Student: Which two molecules are we discussing?

Tutor: The target is a DUF86 domain-containing protein from Bacteroidota, and the binder is an antibody Fv, a heavy and a light variable domain.
Target sequence: MADDIKKFLQDILTCVVSIDIHLQNKRDYNLYTSNITIQRTVERELEIIGEAMNRVLLLKPDIEISFARIIVDLRNKVIHAYDAVNNDSIWKIIIKDIPILKAEVEALLKK
Starting binder, heavy then light chain: VH: QVQLQQSGTELMRPGASVKISCKAFGYTSTSSFINWMKQRPGQGLDWIGYINEDYDLLTNNRKFKGKATLTVDRSSSTAYMELSSLTSEDSAVYYCARERKSRGAFAYWGQGTLVTVSA VL: DIVLTQSPTYLAVSLGQRATISCRASESLSDYDLLNVHWYQQKPGQPPKLLIYRLKVLQSGIPARFSGSGSRTDFTLTINPVETDDVATYYCQQFKNNIWTFGSGTKLEIK

Predicted complex (target, then binder):
């Protein structure tokens, strides 16, 4: 695996771990929705993940990493719409997609 | 191995509405984005819009706003598109498609539903 | 909305020769936008079939004689060598600003 791809995959993993830390390693929906600082931080981490994912895909476009499109689509809606980012949609990403992404990235890095 | 099966041919009169179904079979790791396309005879593909039931995302092409309404019944794994106020310009084959799990290409297509609108 | 213009509209190629199909975008696409450039084949009475995704990646089950390339506004599908099974209409596709658009289409025939 090229060193540039490993770097971006490591950046993704770092951001995934950072999300867990900011959520205090809890699956507490009410904590997330009542705390704007946590929300802003998670949104930023997801944006960094999306950028790193795009860079991986540019270098190796046949790589199969799930859910990059969902993260980009959510970011685009925030940029081009006046509506706030939907906390329910972000929470679904955190609960469902981030663990899968973590496992996929860890598997790729072991090669 | 996702398979998409669409409802059958519709023969309609002007002014009516029609609802086309697209049922998914199989459960692989595919995207939940379901896209709809229109193709008039001998012509290219027009993208109508997409819906993603898992994240409550819906985007319609402005060209079809007020014409096409996209919904999903999660319990039956069936997506629907309703066309309202039909005219002869709505006579076409309509396709549903699901995207690849990682990035956007339409890898899985329904067989198409022919809608014919005649006086 | 981005308009994709394909050329030629009709292409006649001898068996065993190279076919080149061009697709031009009305706006320049960024490196990230190119990850959403895709190619489809459609035979009469059938739905389109994905050939090439992310500009240049061959879809599973598609012969290696199909290839894709391009940058910015100009994208190319190459079929080399052309076989009788390749008689079909070909469409390019792109995604930008949450809008999918398809190219105008190129009908390939055998001389």
């Amino acid at each position: 695996m090229a060193d540039d791809i490993k770097k971006f995959l490591q950046d993704i993993l770092t951001c995934v771990v950072s999300i867990d830390i900011h959520l205090q390693n809890k699956r507490d929906y009410n904590l997330y929705t009542s705390n704007i600082t946590i929300q802003r931080t998670v949104e930023r981490e997801l944006e960094i993940i999306g950028e790193a994912m795009n860079r991986v895909l540019l270098l190796k476009p046949d790589i199969e990493i799930s859910f990059a499109r969902i993260i980009v689509d959510l970011r685009n809606k925030v940029i081009h719409a006046y509506d706030a980012v939907n906390n329910d949609s972000i929470w679904k990403i955190i609960i469902k997609d981030i663990p899968i992404l973590k496992a996929e990235v860890e598997a790729l890095l072991k090669k | 191995q996702v398979q998409l099966q669409q409802s059958g041919t519709e023969l309609m009169r002007p002014g009516a509405s029609v609802k086309i179904s697209c049922k998914a079979f199989g459960y692989t790791s595919t995207s939940s984005f379901i896209n709809w396309m229109k193709q008039r005879p001998g012509q290219g593909l027009d993208w109508i819009g997409y819906i993603n039931e898992d994240y409550d995302l819906l985007t319609n092409n402005r060209k079809f706003k007020g014409k096409a309404t996209l919904t999903v019944d999660r319990s039956s794994s069936t997506a629907y598109m309703e066309l309202s106020s039909l005219t002869s310009e709505d006579s076409a084959v309509y396709y549903c498609a699901r995207e690849r799990k990682s990035r956007g290409a339409f890898a899985y297509w329904g067989q198409g539903t022919l809608v014919t609108v005649s006086a | 909305d981005i308009v994709l213009t394909q050329s030629p509209t009709y292409l006649a190629v001898s068996l065993g020769q190279r076919a080149t199909i061009s697709c031009r975008a009305s706006e320049s696409l960024s490196d990230y936008d190119l990850l959403n450039v895709h190619w489809y084949q459609q035979k009469p009475g059938q739905p389109p079939k994905l050939l090439i995704y992310r500009l240049k990646v061959l879809q599973s089950g598609i012969p290696a004689r199909f290839s894709g390339s391009g940058s910015r506004t100009d994208f190319t599908l190459t079929i080399n060598p052309v076989e009788t099974d390749d008689v079909a209409t070909y469409y390019c596709q792109q995604f930008k600003n949450n809008i999918w658009t398809f190219g105008s289409g190129t009908k390939l025939e055998i001389k």
I write H: and L: for the binder's chains and say "the target's" for the other side. Numbers simply run along each chain, so they aren't an antibody numbering scheme. Every structure and every binding result here comes from a computer model, not an experiment.

Student: What does the starting binder sit on?

Tutor: Mostly helical surface, plus a loop around the target's P61 to F67. There are three kinds of ground. One is greasy: L57 and L58, with I70 and I93 further over. One is positively charged: R69, K77, K92 and K96. The third is acidic or polar: E64, D73 and D97. In the model, H:D54 and H:D56 pair with the lysines, H:E99 with R69, and H:R100 with E64. H:Y55 nestles among I70, K92 and I93, while the light chain covers L57, L58 and P61.

Student: Take H:S102G first. The serine, in CDR-H3, hydrogen-bonds to the target's E64. Would the mutation likely compromise the binder's hold?

Tutor: Yes, the predicted hold is weaker, so the starting design remains the current lead. The model doesn't settle on a placement for G102, so no new contacts can be read. Glycine has no side chain to offer E64, which probably matters.

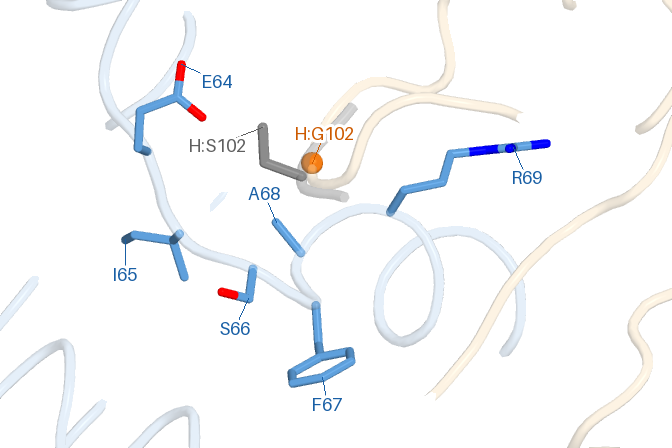
H:S102G beside the target's E64 and neighbours up to R69, with the old side chain gray, the new one orange and the target's residues blue. In every panel, a dashed line is a polar contact in that particular model; some don't hold up in repeat predictions, and the text doesn't count them.

Student: Next, a double mutation: H:F33K with H:L57R. F33, in CDR-H1, packs against the target's R69 and I70; L57, in CDR-H2, lies on K77. Good or bad for binding?

Tutor: Bad, and by a large margin in the prediction; the lead is unchanged. Neither new side chain gets a reliable position. Both mutations swap a greasy residue for a positive one near a positive target residue, so repulsion is a fair guess. The pair was tested together, so the blame can't be divided.

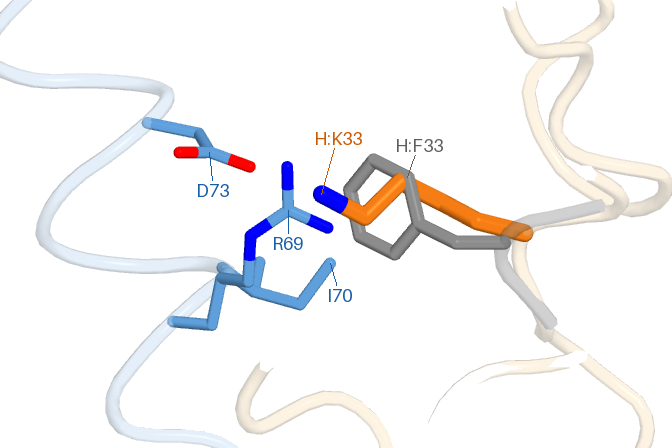
H:F33K, laid onto the earlier design's pose, near the target's R69, I70 and D73.

Student: How would L:N98Y change engagement with the target? That asparagine, in CDR-L3, only grazes the target's D73 and K77.

Tutor: The model says it weakens engagement severely, so N98 stays. Y98 has no dependable placement, and the old contacts are too slight to explain so large a drop. Tyrosine is much bulkier and may not fit, but that is only a possibility.

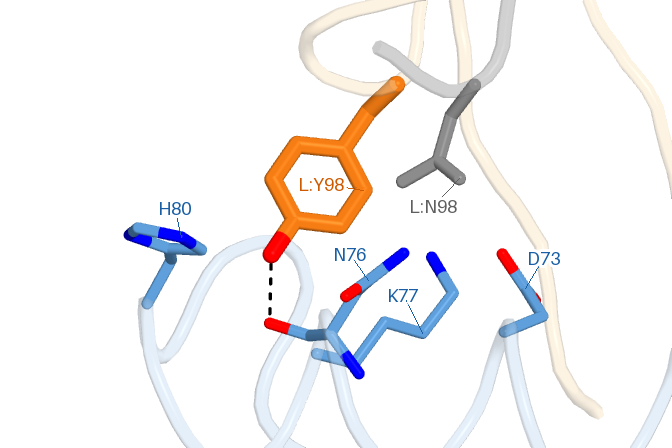
L:N98Y near the target's D73, N76, K77 and H80.

Student: True or false: relative to the current lead, L:L35Y would favor binding. L35 is in CDR-L1, against the target's L57 and L58.

Tutor: False; it is predicted to disfavor binding strongly, and the leucine is kept. Where Y35 would rest is unclear. Leucine meeting two leucines is a good greasy match, and tyrosine brings a larger ring and a polar hydroxyl, which probably suits that spot less well.

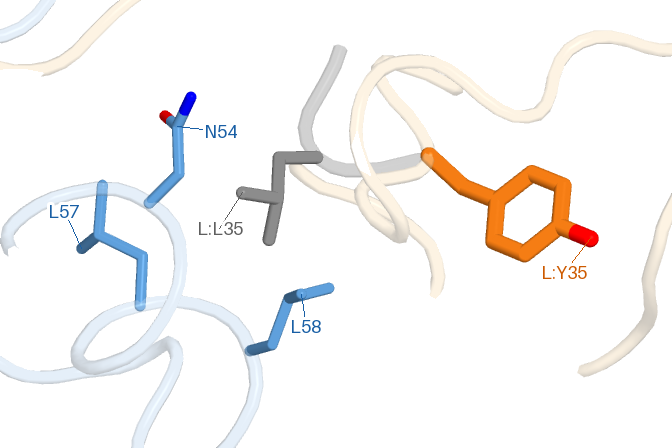
L:L35Y, laid onto the earlier design's pose, by the target's N54, L57 and L58.

Student: Back to H:S102, this time to isoleucine. The serine still has its hydrogen bond to E64. Does binding rise?

Tutor: No, it falls far in the model, and the lead stands. I102 can't be placed with confidence. Like glycine, isoleucine has no side-chain group that can hydrogen-bond to E64, and it also sets a greasy surface near a charge.

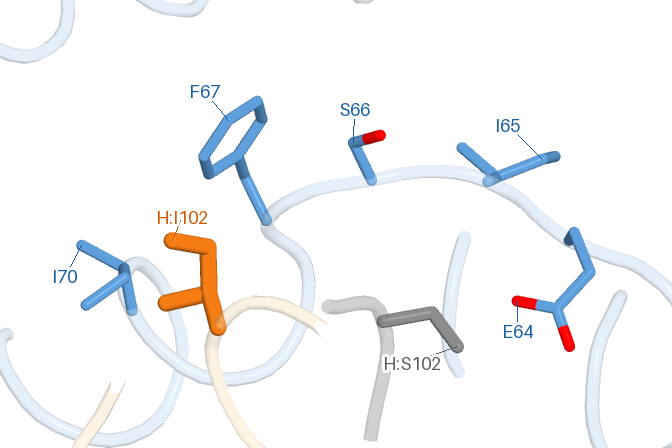
H:S102I, laid onto the earlier design's pose, with the target's E64, I65, S66, F67 and I70.

Student: Now H:Y55N together with L:N97E. What does Y55 do?

Tutor: It's a busy CDR-H2 residue. It packs on the target's I70, K92 and I93, hydrogen-bonds to D97, and its backbone hydrogen-bonds to S89. L:N97, in CDR-L3, has no lasting contact.

Student: So would the pair likely compromise the hold?

Tutor: Yes, the hold is predicted to be weaker, and neither mutation is carried forward. Both new residues lack a trustworthy placement. Asparagine has no ring to cover I70 and I93, a likely part of the loss, but this step can't separate it from N97E.

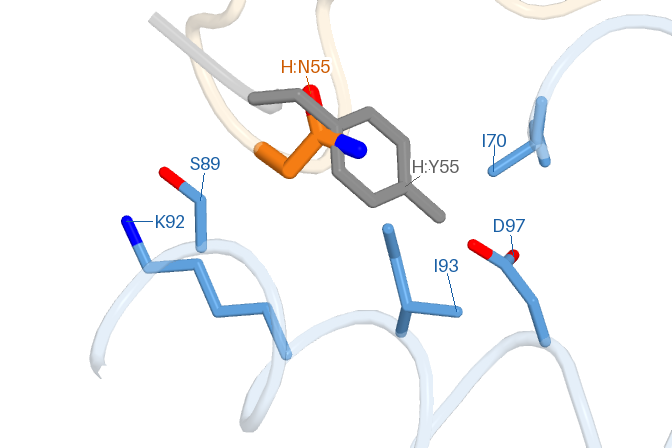
H:Y55N at the target's I70, S89, K92, I93 and D97.

Student: Then H:Y55K alone, with the same tyrosine contacts at stake. Good or bad for binding?

Tutor: Bad, with a large predicted loss, so Y55 remains. K55 has no settled position. With nothing else altered, this step shows that the position itself matters. Lysine loses the aromatic ring and adds positive charge beside the target's K92, which plausibly outweighs any attraction to D97.

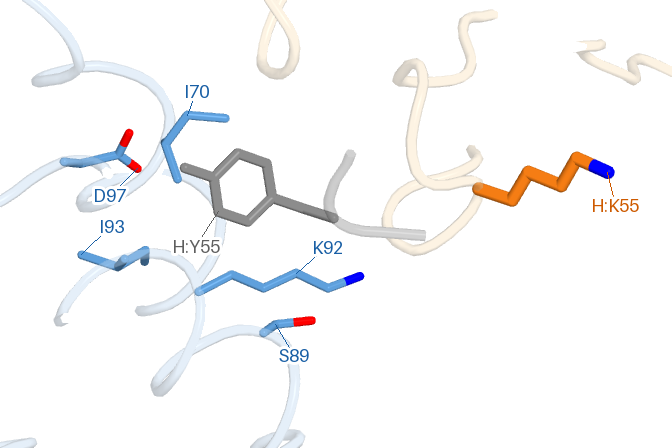
H:Y55K, laid onto the earlier design's pose, among the target's I70, S89, K92, I93 and D97.

Student: How would H:E99A change engagement? The glutamate, in CDR-H3, packs on the target's R69 and forms a salt bridge with it.

Tutor: It weakens engagement greatly, according to the model, and the lead keeps its glutamate. A99 isn't confidently placed. Alanine has no charge to pair with R69, the simplest explanation.

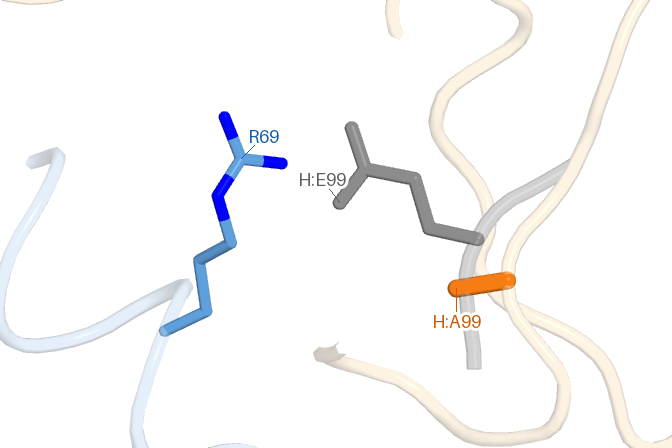
H:E99A, laid onto the earlier design's pose, facing the target's R69.

Student: What if the replacement can still lie against an arginine? True or false: H:E99Y would favor binding relative to the current lead.

Tutor: False; a large loss is predicted here too, and E99 stays. Y99 has no clear pose either. An aromatic ring can stack on arginine, but it can't replace the negative charge. Together with the alanine result, that suggests the charge is what counts.

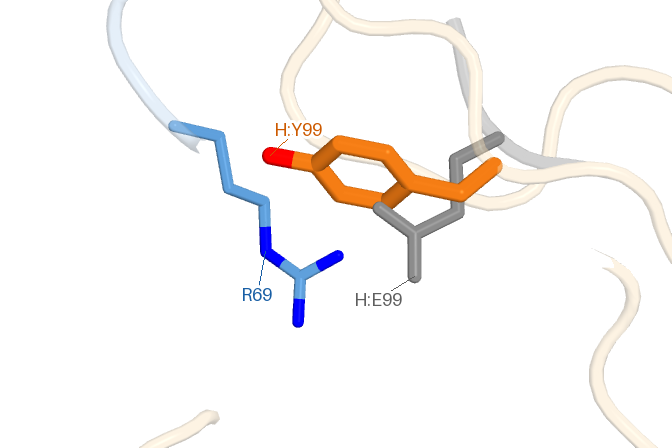
H:E99Y, laid onto the earlier design's pose, facing the target's R69.

Student: Now L:R54M, in CDR-L2. The arginine's side chain hydrogen-bonds to the backbone of the target's P61 and I63, and also packs on P61. Does binding rise?

Tutor: No, it falls in the prediction, so the arginine is retained. M54 can't be located reliably. Methionine could still offer greasy contact to P61, but it can't make arginine's hydrogen bonds, which likely accounts for the loss.

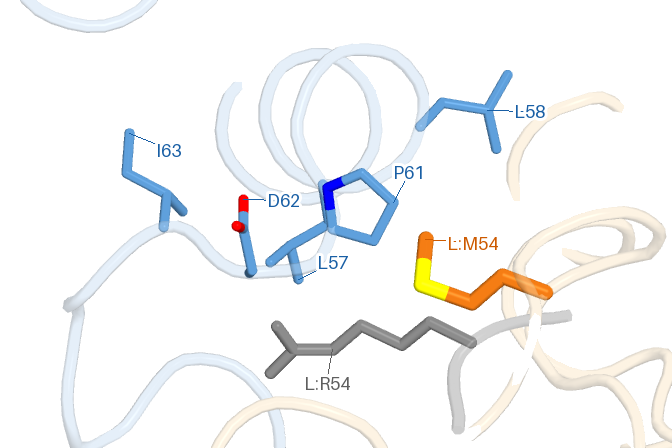
L:R54M near the target's L57, L58, P61, D62 and I63.

Student: Next door is L:Y53H. Y53 is a framework residue that only brushes the target's P61, D62 and E64. Would changing it likely compromise the hold?

Tutor: Yes, severely, in the model's estimate, and the lead is unchanged. H53 has no firm placement. Such light contacts don't explain a drop of this size, so I'd leave the cause open.

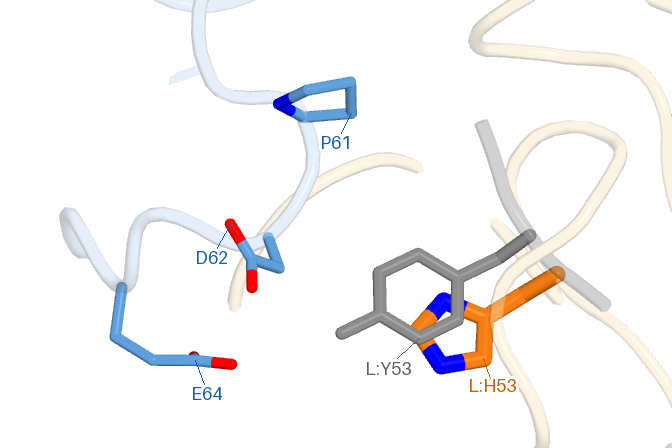
L:Y53H near the target's P61, D62 and E64.

Student: Return to H:F33, which packs on the target's R69 and I70. Good or bad for binding: H:F33Y on its own?

Tutor: Good; binding is predicted to improve, and F33Y joins the current lead. Y33 still packs on R69, and now reaches D73 with both packing and a hydrogen bond. It gives up the contact with I70. Nearby, H:Y50 also bonds to D73 and H:L57 touches L74, while the backbone bond from H:Y55 to S89 disappears. The likely gain is tyrosine's hydroxyl: it keeps the ring and adds a polar partner for D73.

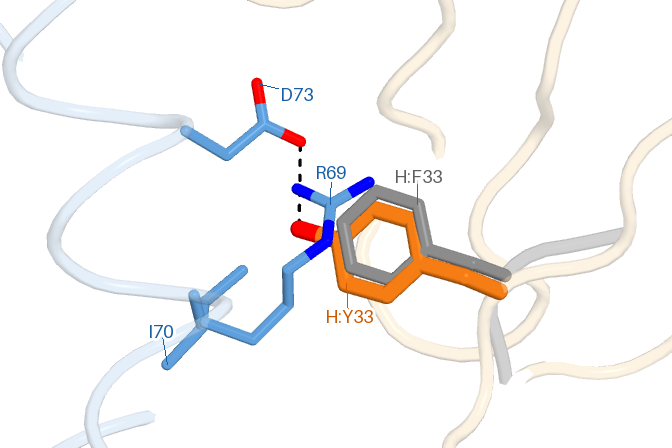
H:F33Y by the target's R69, I70 and D73.

Student: With that lead, how would H:Y55D plus L:N97D change engagement? I assume Y55 still packs on I70, K92 and I93 and bonds to D97.

Tutor: It does, and L:N97 just skims the target's N76 and H80. The pair weakens predicted engagement by a wide margin, so both are dropped. Neither aspartate has a dependable position. Losing the ring at 55 again fits the result, as it did with asparagine and lysine, though N97D may contribute.

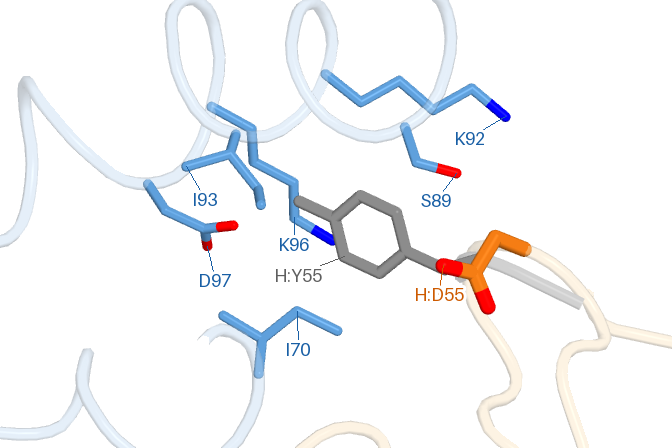
H:Y55D, laid onto the earlier design's pose, among the target's I70, S89, K92, I93, K96 and D97.

Student: Another pair: H:G104T and L:F95Y, both in third CDR loops. G104 has no steady contact, and F95 packs on the target's R69. True or false: the pair would favor binding relative to the current lead.

Tutor: True, and the predicted gain is large; both mutations are carried forward. Y95 keeps its packing on R69 and adds packing and a hydrogen bond to D73. L:N98 now packs on D73 as well, while T104 merely grazes R69. In exchange, H:Y50 loses its contacts with D73, and H:Y33 its packing there.

Student: So tyrosine at 95 is the cause?

Tutor: It's the likelier contributor, since its hydroxyl gains a polar partner. But the two were never tested apart, so T104 can't be ruled out.

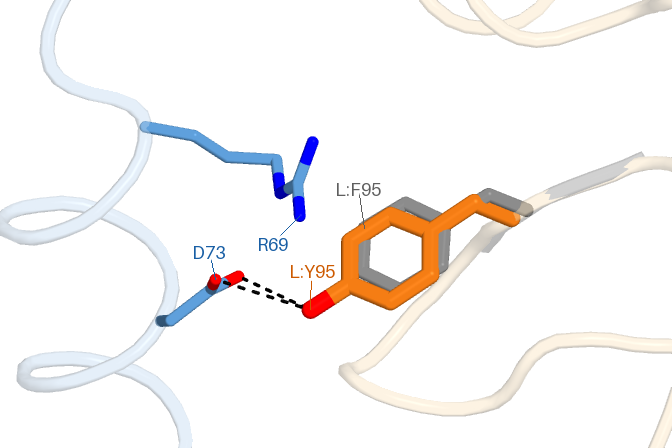
L:F95Y facing the target's R69 and D73.

Student: Then H:N52I with L:Y32E. N52, in CDR-H2, lightly touches the target's I70. Y32, in CDR-L1, packs on N54 and L58 and hydrogen-bonds to R55. Does binding rise?

Tutor: No, it falls a long way in the prediction, and the lead stays put. Here the new contacts are readable. I52 does pack on I70, and H:T104 now packs on R69. But E32 keeps only N54, losing L58 and the bond to R55, and H:L57 leaves K77. Losing the tyrosine's contacts may outweigh the gain at I70, though the two mutations can't be separated.

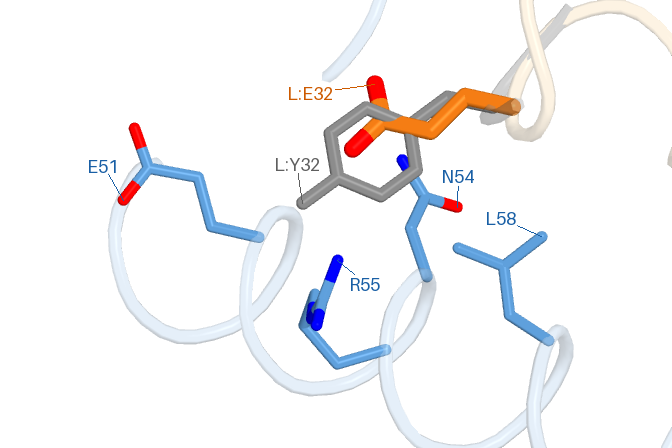
L:Y32E near the target's E51, N54, R55 and L58.

Student: Which design comes out on top overall?

Tutor: The lead carrying H:F33Y, H:G104T and L:F95Y. It is predicted to bind far better than the start, with moderate confidence in its interface.
Final binder, heavy then light chain: VH: QVQLQQSGTELMRPGASVKISCKAFGYTSTSSYINWMKQRPGQGLDWIGYINEDYDLLTNNRKFKGKATLTVDRSSSTAYMELSSLTSEDSAVYYCARERKSRTAFAYWGQGTLVTVSA VL: DIVLTQSPTYLAVSLGQRATISCRASESLSDYDLLNVHWYQQKPGQPPKLLIYRLKVLQSGIPARFSGSGSRTDFTLTINPVETDDVATYYCQQYKNNIWTFGSGTKLEIK

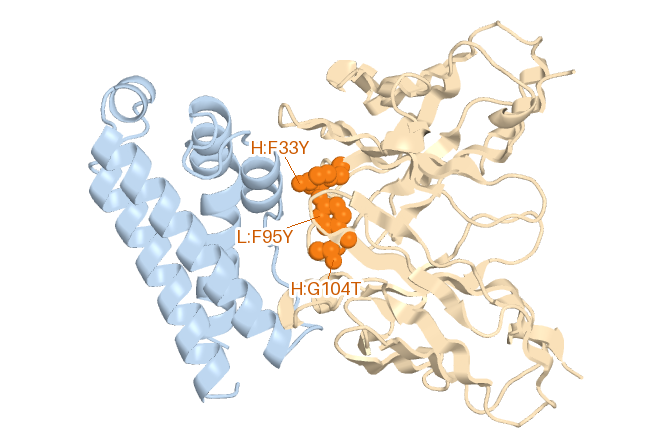
The whole final complex, with the target pale blue, the binder pale orange and the side chains that differ from the start as orange spheres.

Student: So what does this target want from a binder?

Tutor: The predictions favor matching each patch in kind. At the target's D73, tyrosine at H:33 is supported by a single-mutation step; tyrosine at L:95 looks helpful too, but it arrived with G104T. Over I70, K92 and I93, keep the aromatic ring of H:Y55: asparagine, lysine and aspartate all fared worse, though only lysine was tried alone.

Student: And the charged and greasy spots?

Tutor: R69 calls for a negative charge at H:99, since neither alanine nor tyrosine would do. E64 favors a small side chain that can hydrogen-bond at H:102, so serine over glycine or isoleucine. The loop at P61 favors arginine at L:54, and L57 and L58 favor leucine at L:35. Avoid adding positive charge near R69, K77 and K92. Leave L:Y53 and L:N98 alone as well: their replacements, histidine and tyrosine, were predicted to be costly for reasons the contacts don't show.